Editing a minibinder against calmodulin

The target is calmodulin, the calcium-sensing protein, here from Prymnesiophyceae. The site spans both lobes and is mostly helical, with methionines, leucines and phenylalanines bordered by acidic residues.

Target sequence: MGDEQLTEEQIAEFKEAFSLFDKDGDGTITTKELGTVMRSLGQNPTEAELQDMINEVDADGNGTIDFPEFCTLMARKMKDTDSEEELKEAFRVFDKDGNGFISAAELRHIMTNLGEKLTDEEVDEMLREADIDGDGQINYEEFVKVMMAK

The starting design is a two-helix minibinder of 78 residues: SERERRIRRLERRHRRAVRELFFYYLRKFARESARILLGPGSEEEKERRVEEVMRRIFSLFMLEHMFLEALFIVRIRR

The predicted pose of the binder on its target:
Amino acid sequence: MGDEQLTEEQIAEFKEAFSLFDKDGDGTITTKELGTVMRSLGQNPTEAELQDMINEVDADGNGTIDFPEFCTLMARKMKDTDSEEELKEAFRVFDKDGNGFISAAELRHIMTNLGEKLTDEEVDEMLREADIDGDGQINYEEFVKVMMAK
Amino acid sequence: SERERRIRRLERRHRRAVRELFFYYLRKFARESARILLGPGSEEEKERRVEEVMRRIFSLFMLEHMFLEALFIVRIRR
Repeated sequence: MGDEQLTEEQIAEFKEAFSLFDKDGDGTITTKELGTVMRSLGQNPTEAELQDMINEVDADGNGTIDFPEFCTLMARKMKDTDSEEELKEAFRVFDKDGNGFISAAELRHIMTNLGEKLTDEEVDEMLREADIDGDGQINYEEFVKVMMAK
Repeated sequence: SERERRIRRLERRHRRAVRELFFYYLRKFARESARILLGPGSEEEKERRVEEVMRRIFSLFMLEHMFLEALFIVRIRR
């Protein structure tokens, strides 16, 4: 859960953004409404994917997202409570040789699974940022620094 | 023009926000997956649990990504 200190201007922007989904103005976003907006933006989600998206934020299990839930997600600070070292330790689990690198293939597998709806070009661009030397090995400690410095 | 400059500025902010969102969830996936892989269970159970983490994280990323797109549209219209 994020810290919910919102200005009046932010709330107004969030309401207008929410209304792009909530066409009938009943205060909720259904899978149908989410799907309609996603298709207008060039996505083609399945019904199961739409349901999964809503289920992840739907605390009462009613199959919809209301405005308070929308605001909670939008107000969440992307402040990283993990230190750079904690993230390096997590990636180190994938470093079987203990040498500070993971293979580009292994990172591609992770990124492809995570970003299944991303294009191959988008995935390749992100991997190019990670594989500075172009040798198929990712120095994940430097990669973590790039991710967190921005 | 002044409006064109404003739109380019908003586009840069939007791309940055989406990139930050993606890396936020990549970090979350890496952390949760490592916890599973280092913990108890058979390799088959661990693989299944990591896949479940991936699906949850993806759903959250895509939902929030779509919300960011909506906010960008609102800001461009203003």

All structures and changes in binding described here are predicted, not measured. Each mutant is compared with the working design, the best so far. Edits are always to the binder, and three-letter residue names refer to calmodulin unless marked otherwise.

1. What happens with glutamate 64 to methionine and leucine 71 to phenylalanine? Predicted binding is reduced. In the second helix, the glutamate pairs with Arg76, while the leucine lies against Glu13, Phe14 and Met74. The mutant cannot be placed reliably on the target, so lost charge pairing and crowding are only possible causes.

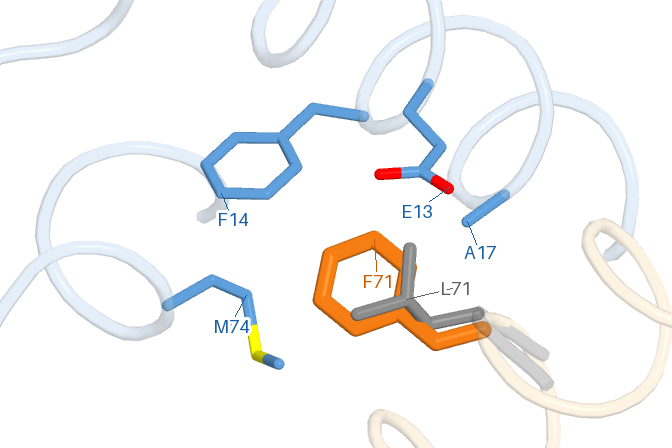
Leucine 71 to phenylalanine, with the old side chain gray, the new one orange, and target Glu13, Phe14, Ala17 and Met74 blue. In every panel, a dashed line is a polar contact in that particular model; the text counts only contacts that most of the models share.

2. How does phenylalanine 67 to valine fare? It brings a large predicted loss. The ring, on the second helix, sits among Phe21, Ile29, Phe70, Leu73 and Met74. No dependable bound structure emerges, but valine is probably too short for this hydrophobic pocket.

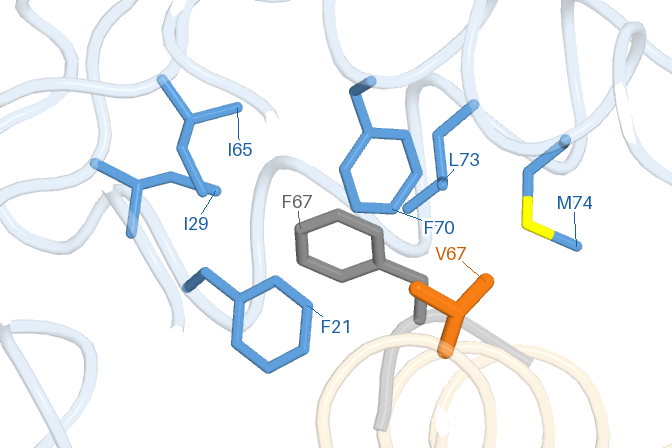
Phenylalanine 67 to valine, with target Phe21, Phe70 and Met74.

3. What about phenylalanine 23 to leucine with valine 74 to histidine? This mutant comes out far behind in the prediction. The first-helix phenylalanine rests on Phe143 and Met147, and the second-helix valine on Glu16 and Ala17. The new arrangement is uncertain, and either edit could spoil the fit.

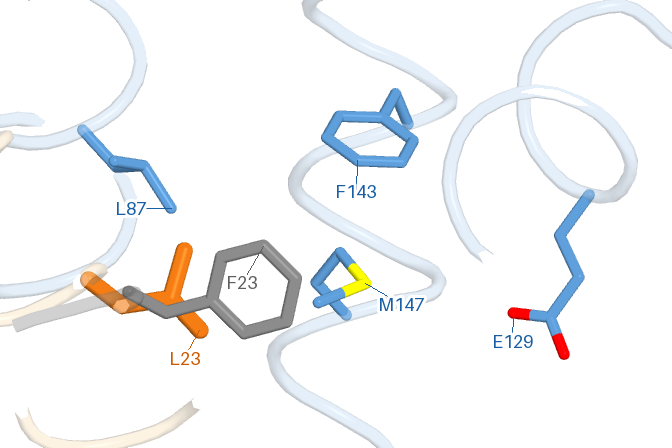
Phenylalanine 23 to leucine, near target Phe143 and Met147.

4. What follows from alanine 34 to tryptophan and methionine 54 to isoleucine? Predicted binding is essentially unchanged, so neither is kept. Position 34 loses steady contact with Ala90 and Val93, as does 54 with Asn113 and Leu114. A new salt bridge from binder Arg31 to Asp80 may compensate.

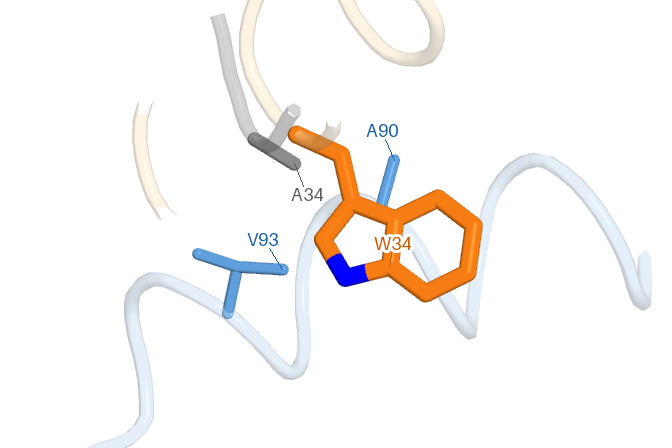
Alanine 34 to tryptophan, beside target Ala90 and Val93.

5. How do leucine 26 to phenylalanine and phenylalanine 58 to arginine compare? They give a predicted gain and enter the working design. Position 26, in the first helix, extends from Leu114 into a hydrophobic pocket including Phe91, Leu107, Phe143 and Met147. The arginine only grazes Glu116, where the old ring packed, though its charge may suit this acidic target. Neither edit can be credited alone.

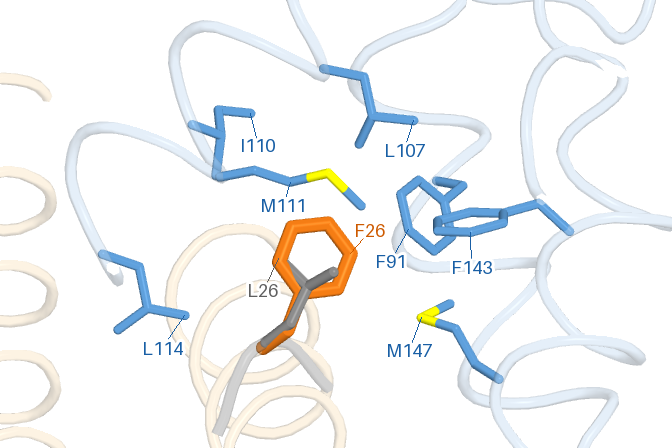
Leucine 26 to phenylalanine, among target Phe91, Leu107, Leu114 and Phe143.

6. What do arginine 27 to leucine and alanine 34 to glycine do? The modelled interaction gets weaker. Leucine touches Met78 and Met147 but cannot make the arginine's hydrogen bond to the Met147 backbone. Glycine loses Val93, scarcely reaches Ala90 and may loosen the first helix.

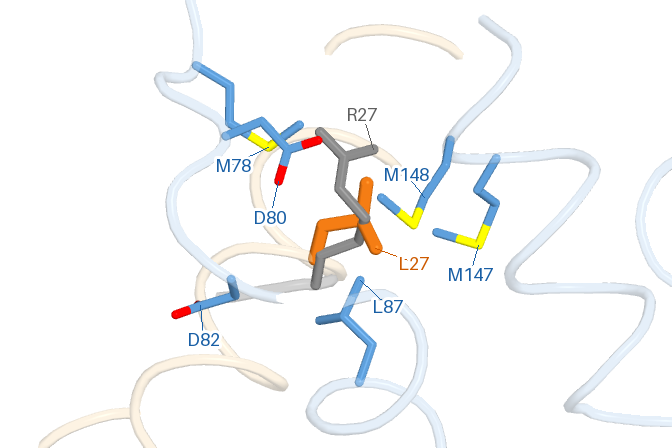
Arginine 27 to leucine, with target Met78, Leu87 and Met147.

7. Where do phenylalanine 22 to leucine and isoleucine 57 to tyrosine lead? Predicted binding is improved, and both carry forward. Leucine keeps Met111, Leu114 and Met126 but gives up Gly115 and Leu118, while tyrosine touches Leu114 more lightly than isoleucine. These lighter contacts do not explain the gain, though new ones elsewhere, such as binder Arg19 against Glu129, may contribute.

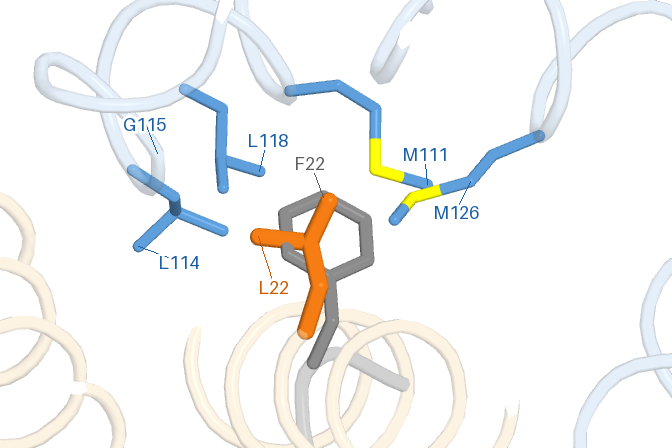
Phenylalanine 22 to leucine, beside target Met111, Leu114 and Met126.

8. Does arginine 75 to asparagine matter? The prediction is about level, and arginine stays. Asparagine only brushes Glu13, the arginine's salt-bridge partner, suggesting that this pairing late in the second helix adds little.

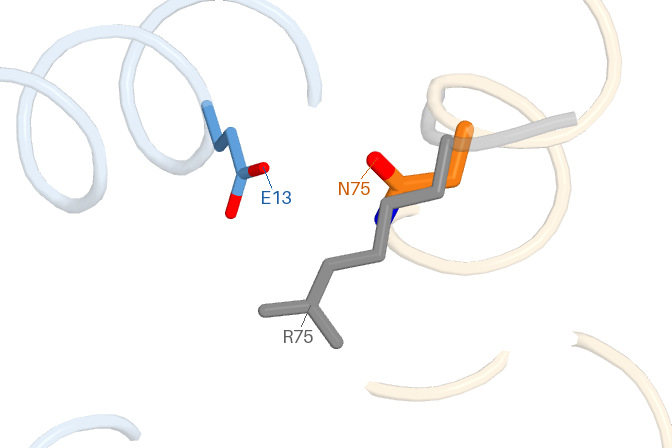
Arginine 75 to asparagine, next to target Glu13.

9. What comes of leucine 21 to isoleucine and glutamate 64 to phenylalanine? The mutant is less likely to bind, by the model. Position 21 goes from no steady contact to skimming Met78, and position 64 keeps Leu73 and adds Met74. The contacts leave the loss unexplained. Both mutants replacing binder Glu64 fall behind, but each carries another edit.

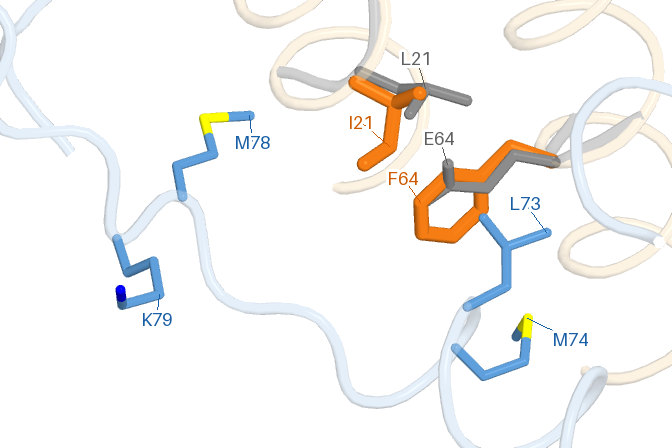
Glutamate 64 to phenylalanine and leucine 21 to isoleucine, with target Leu73, Met74 and Met78.

10. What is the effect of phenylalanine 26 to leucine? This reversal comes out ahead in the prediction and becomes the working design. Leucine keeps Leu107, Leu114, Phe143 and Met147 but releases Phe91, Ile110 and Met111, while binder Ala30 now meets Phe91. The earlier gain may therefore owe more to binder Arg58, although the surrounding residues have since changed.

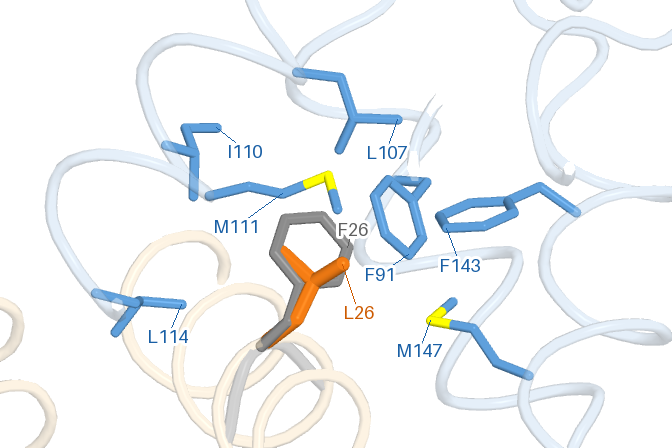
Phenylalanine 26 to leucine, among target Phe91, Leu107 and Met147.

11. How about leucine 60 to lysine with arginine 78 to histidine? Predicted binding hardly moves, and neither is adopted. Lysine still lies against Glu56 and adds a hydrogen bond to its backbone. At the binder's tail, histidine trades salt bridges with Glu13 and Glu16 for a hydrogen bond to Glu16.

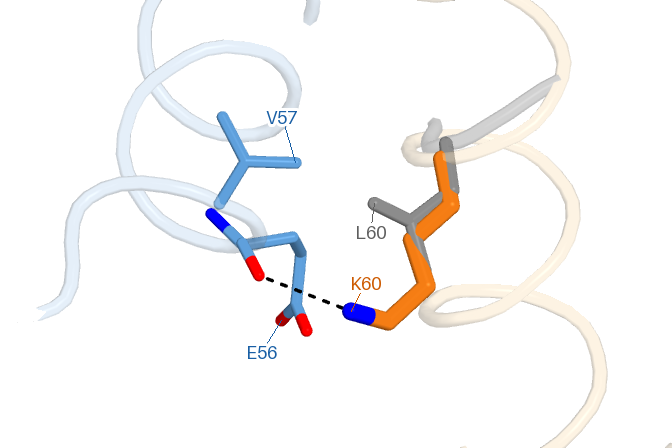
Leucine 60 to lysine, beside target Glu56 and Val57.

12. What results from leucine 22 to methionine and alanine 30 to methionine? The modelled interaction gets stronger, and both first-helix edits are kept. Position 22 retains Met111, Leu114 and Met126, while position 30 reaches Phe94 as well as Phe91. Flexible methionine plausibly moulds to these hydrophobic surfaces, though each edit's share is unknown.

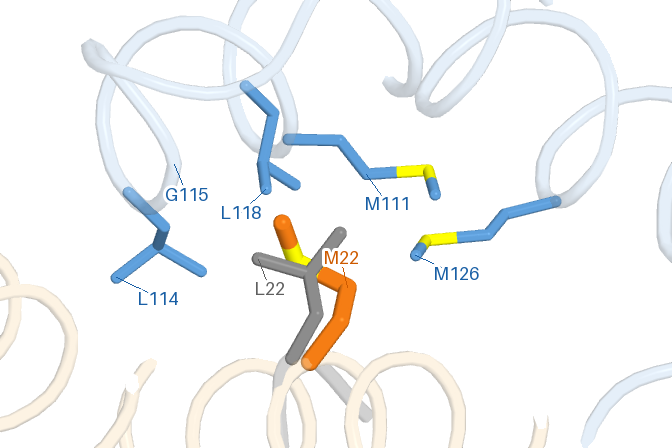
Leucine 22 to methionine, with target Met111, Leu114 and Met126.

13. Do tyrosine 57 to phenylalanine and glutamate 69 to serine make a difference? The prediction is much the same, so the working design stands. Before and after, these second-helix positions only graze Leu114 and Leu41 respectively, which probably explains their tolerance.

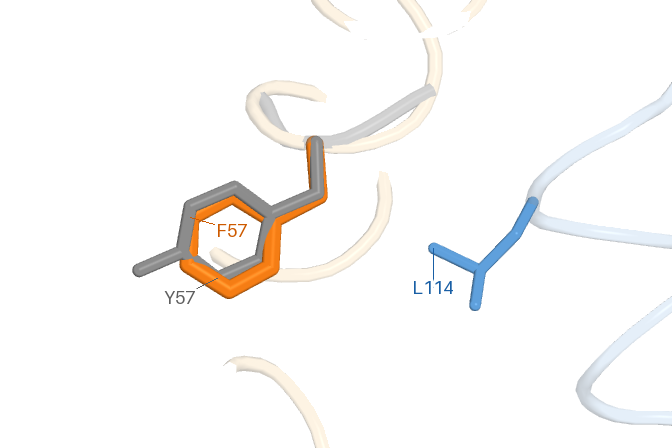
Tyrosine 57 to phenylalanine, near target Leu114.

14. How do phenylalanine 61 to histidine and arginine 78 to tyrosine fare? The result is a predicted loss. Histidine exchanges packing against Leu114, Gly115 and Leu118 for a hydrogen bond to the Leu114 backbone. Tyrosine replaces the tail's salt bridges with a hydrogen bond to Glu16. A similar tail change is tolerated in mutant 11, so lost packing at 61 seems the likelier cause.

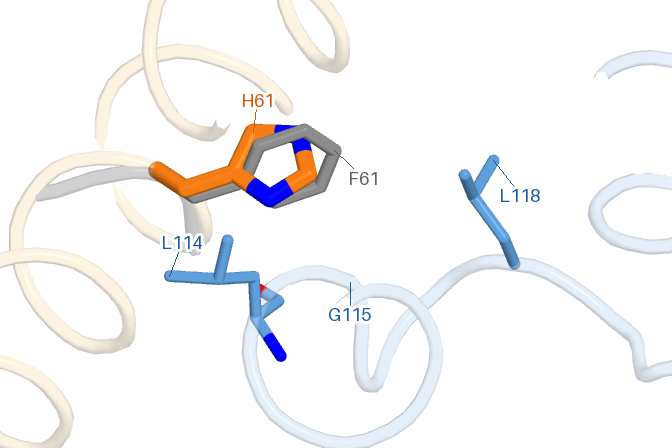
Phenylalanine 61 to histidine, beside target Leu114, Gly115 and Leu118.

15. What does alanine 70 to tyrosine do? It reduces predicted binding. Alanine nestles against Ala17 and Phe21. Tyrosine keeps Phe21 but leaves Ala17 for Leu20, Val37 and Leu41, and binder Ile73 loses Leu20. The bulky ring may disturb how the second helix sits.

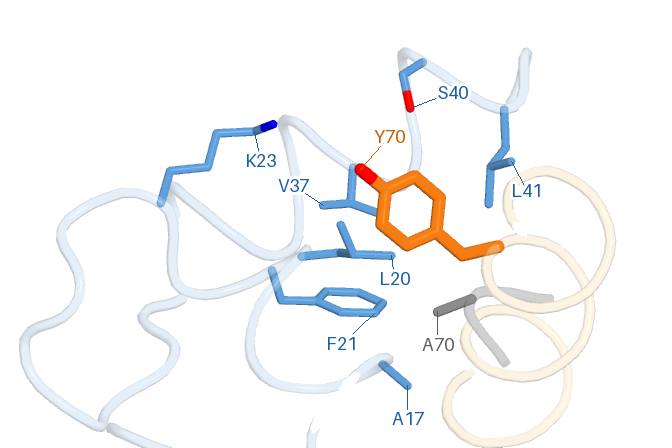
Alanine 70 to tyrosine, among target Ala17, Leu20, Phe21 and Leu41.

16. What about arginine 31 to methionine with arginine 56 to lysine? Predicted binding is about unchanged, and neither is kept. Methionine gives up a salt bridge with Asp82 but lies along Asp82, Glu86 and Leu87, while lysine preserves the contact with Glu56. Binder Lys28 now pairs with Asp80 and Asp82, perhaps compensating.

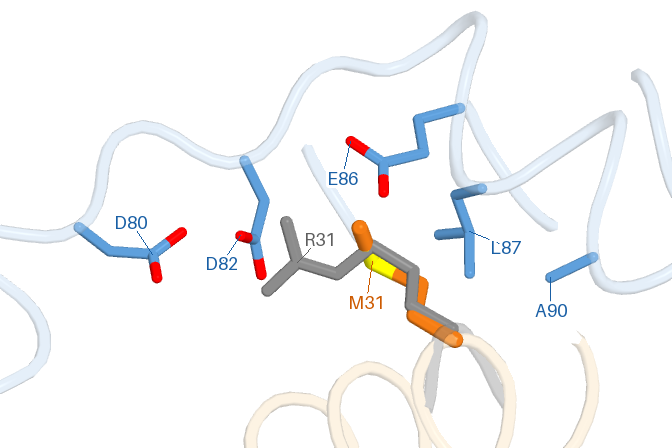
Arginine 31 to methionine, with target Asp82, Glu86 and Leu87.

17. And arginine 31 to leucine alone? It comes out roughly even in the prediction and is set aside. Leucine makes the same exchange as methionine, and binder Lys28 again pairs with Asp80 and Asp82. This acidic loop seems to accept a positive partner from either position.

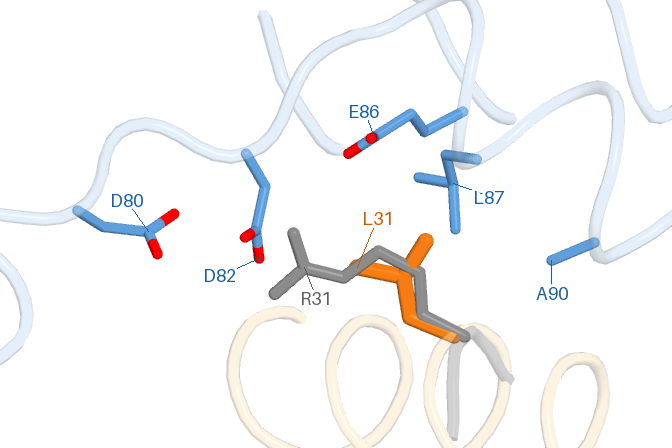
Arginine 31 to leucine, near target Asp82, Glu86 and Leu87.

18. What happens with arginine 56 to lysine and phenylalanine 67 to methionine? The modelled interaction is about as strong, and the working design stays. Lysine keeps Glu56, while methionine loses Phe21 and Ile29 but holds Phe70, Leu73 and Met74. Compared with valine in mutant 2, this suggests that hydrophobic reach matters more than an aromatic ring.

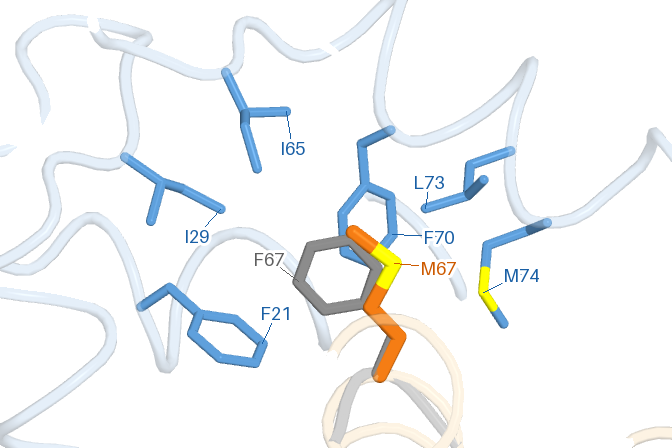
Phenylalanine 67 to methionine, among target Phe21, Phe70, Leu73 and Met74.

The best design is mutant 12, far ahead of the start in predicted binding. Its net edits are phenylalanine 22 to methionine, alanine 30 to methionine, isoleucine 57 to tyrosine and phenylalanine 58 to arginine.

Final sequence: SERERRIRRLERRHRRAVRELMFYYLRKFMRESARILLGPGSEEEKERRVEEVMRRYRSLFMLEHMFLEALFIVRIRR

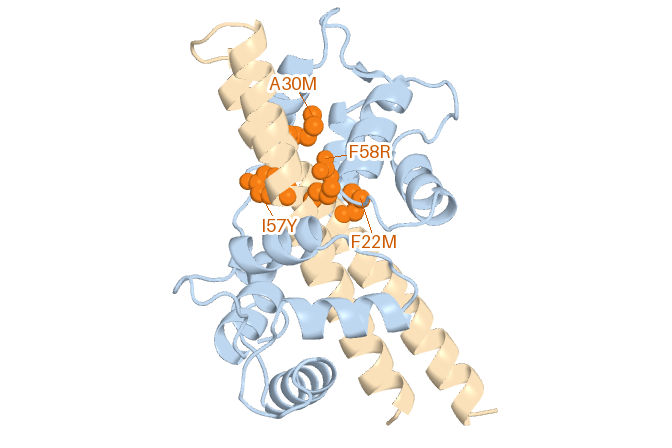
The final complex, with the target pale blue, the binder pale orange and side chains that differ from the start as orange spheres.

What does calmodulin want from a binder? The predictions favor well-sized hydrophobic side chains facing both lobes. Against the C-terminal lobe, these are binder Met22, Phe23, Leu26, Met30 and Phe61, though only position 26 is tested alone, with leucine preferred to phenylalanine. Against the N-terminal lobe, they favor phenylalanine or methionine at binder position 67 and a small residue at 70, alongside the packing of the unedited binder Leu63.

Around this core, the favored design has binder Arg27 and Arg58 near acidic residues and retains binder Glu64, all on the evidence of paired edits. Salt bridges from binder positions 31, 75 and 78 appear replaceable. The predictions argue against a short side chain at 67, a bulky one at 70 and, less certainly, a polar one at 61.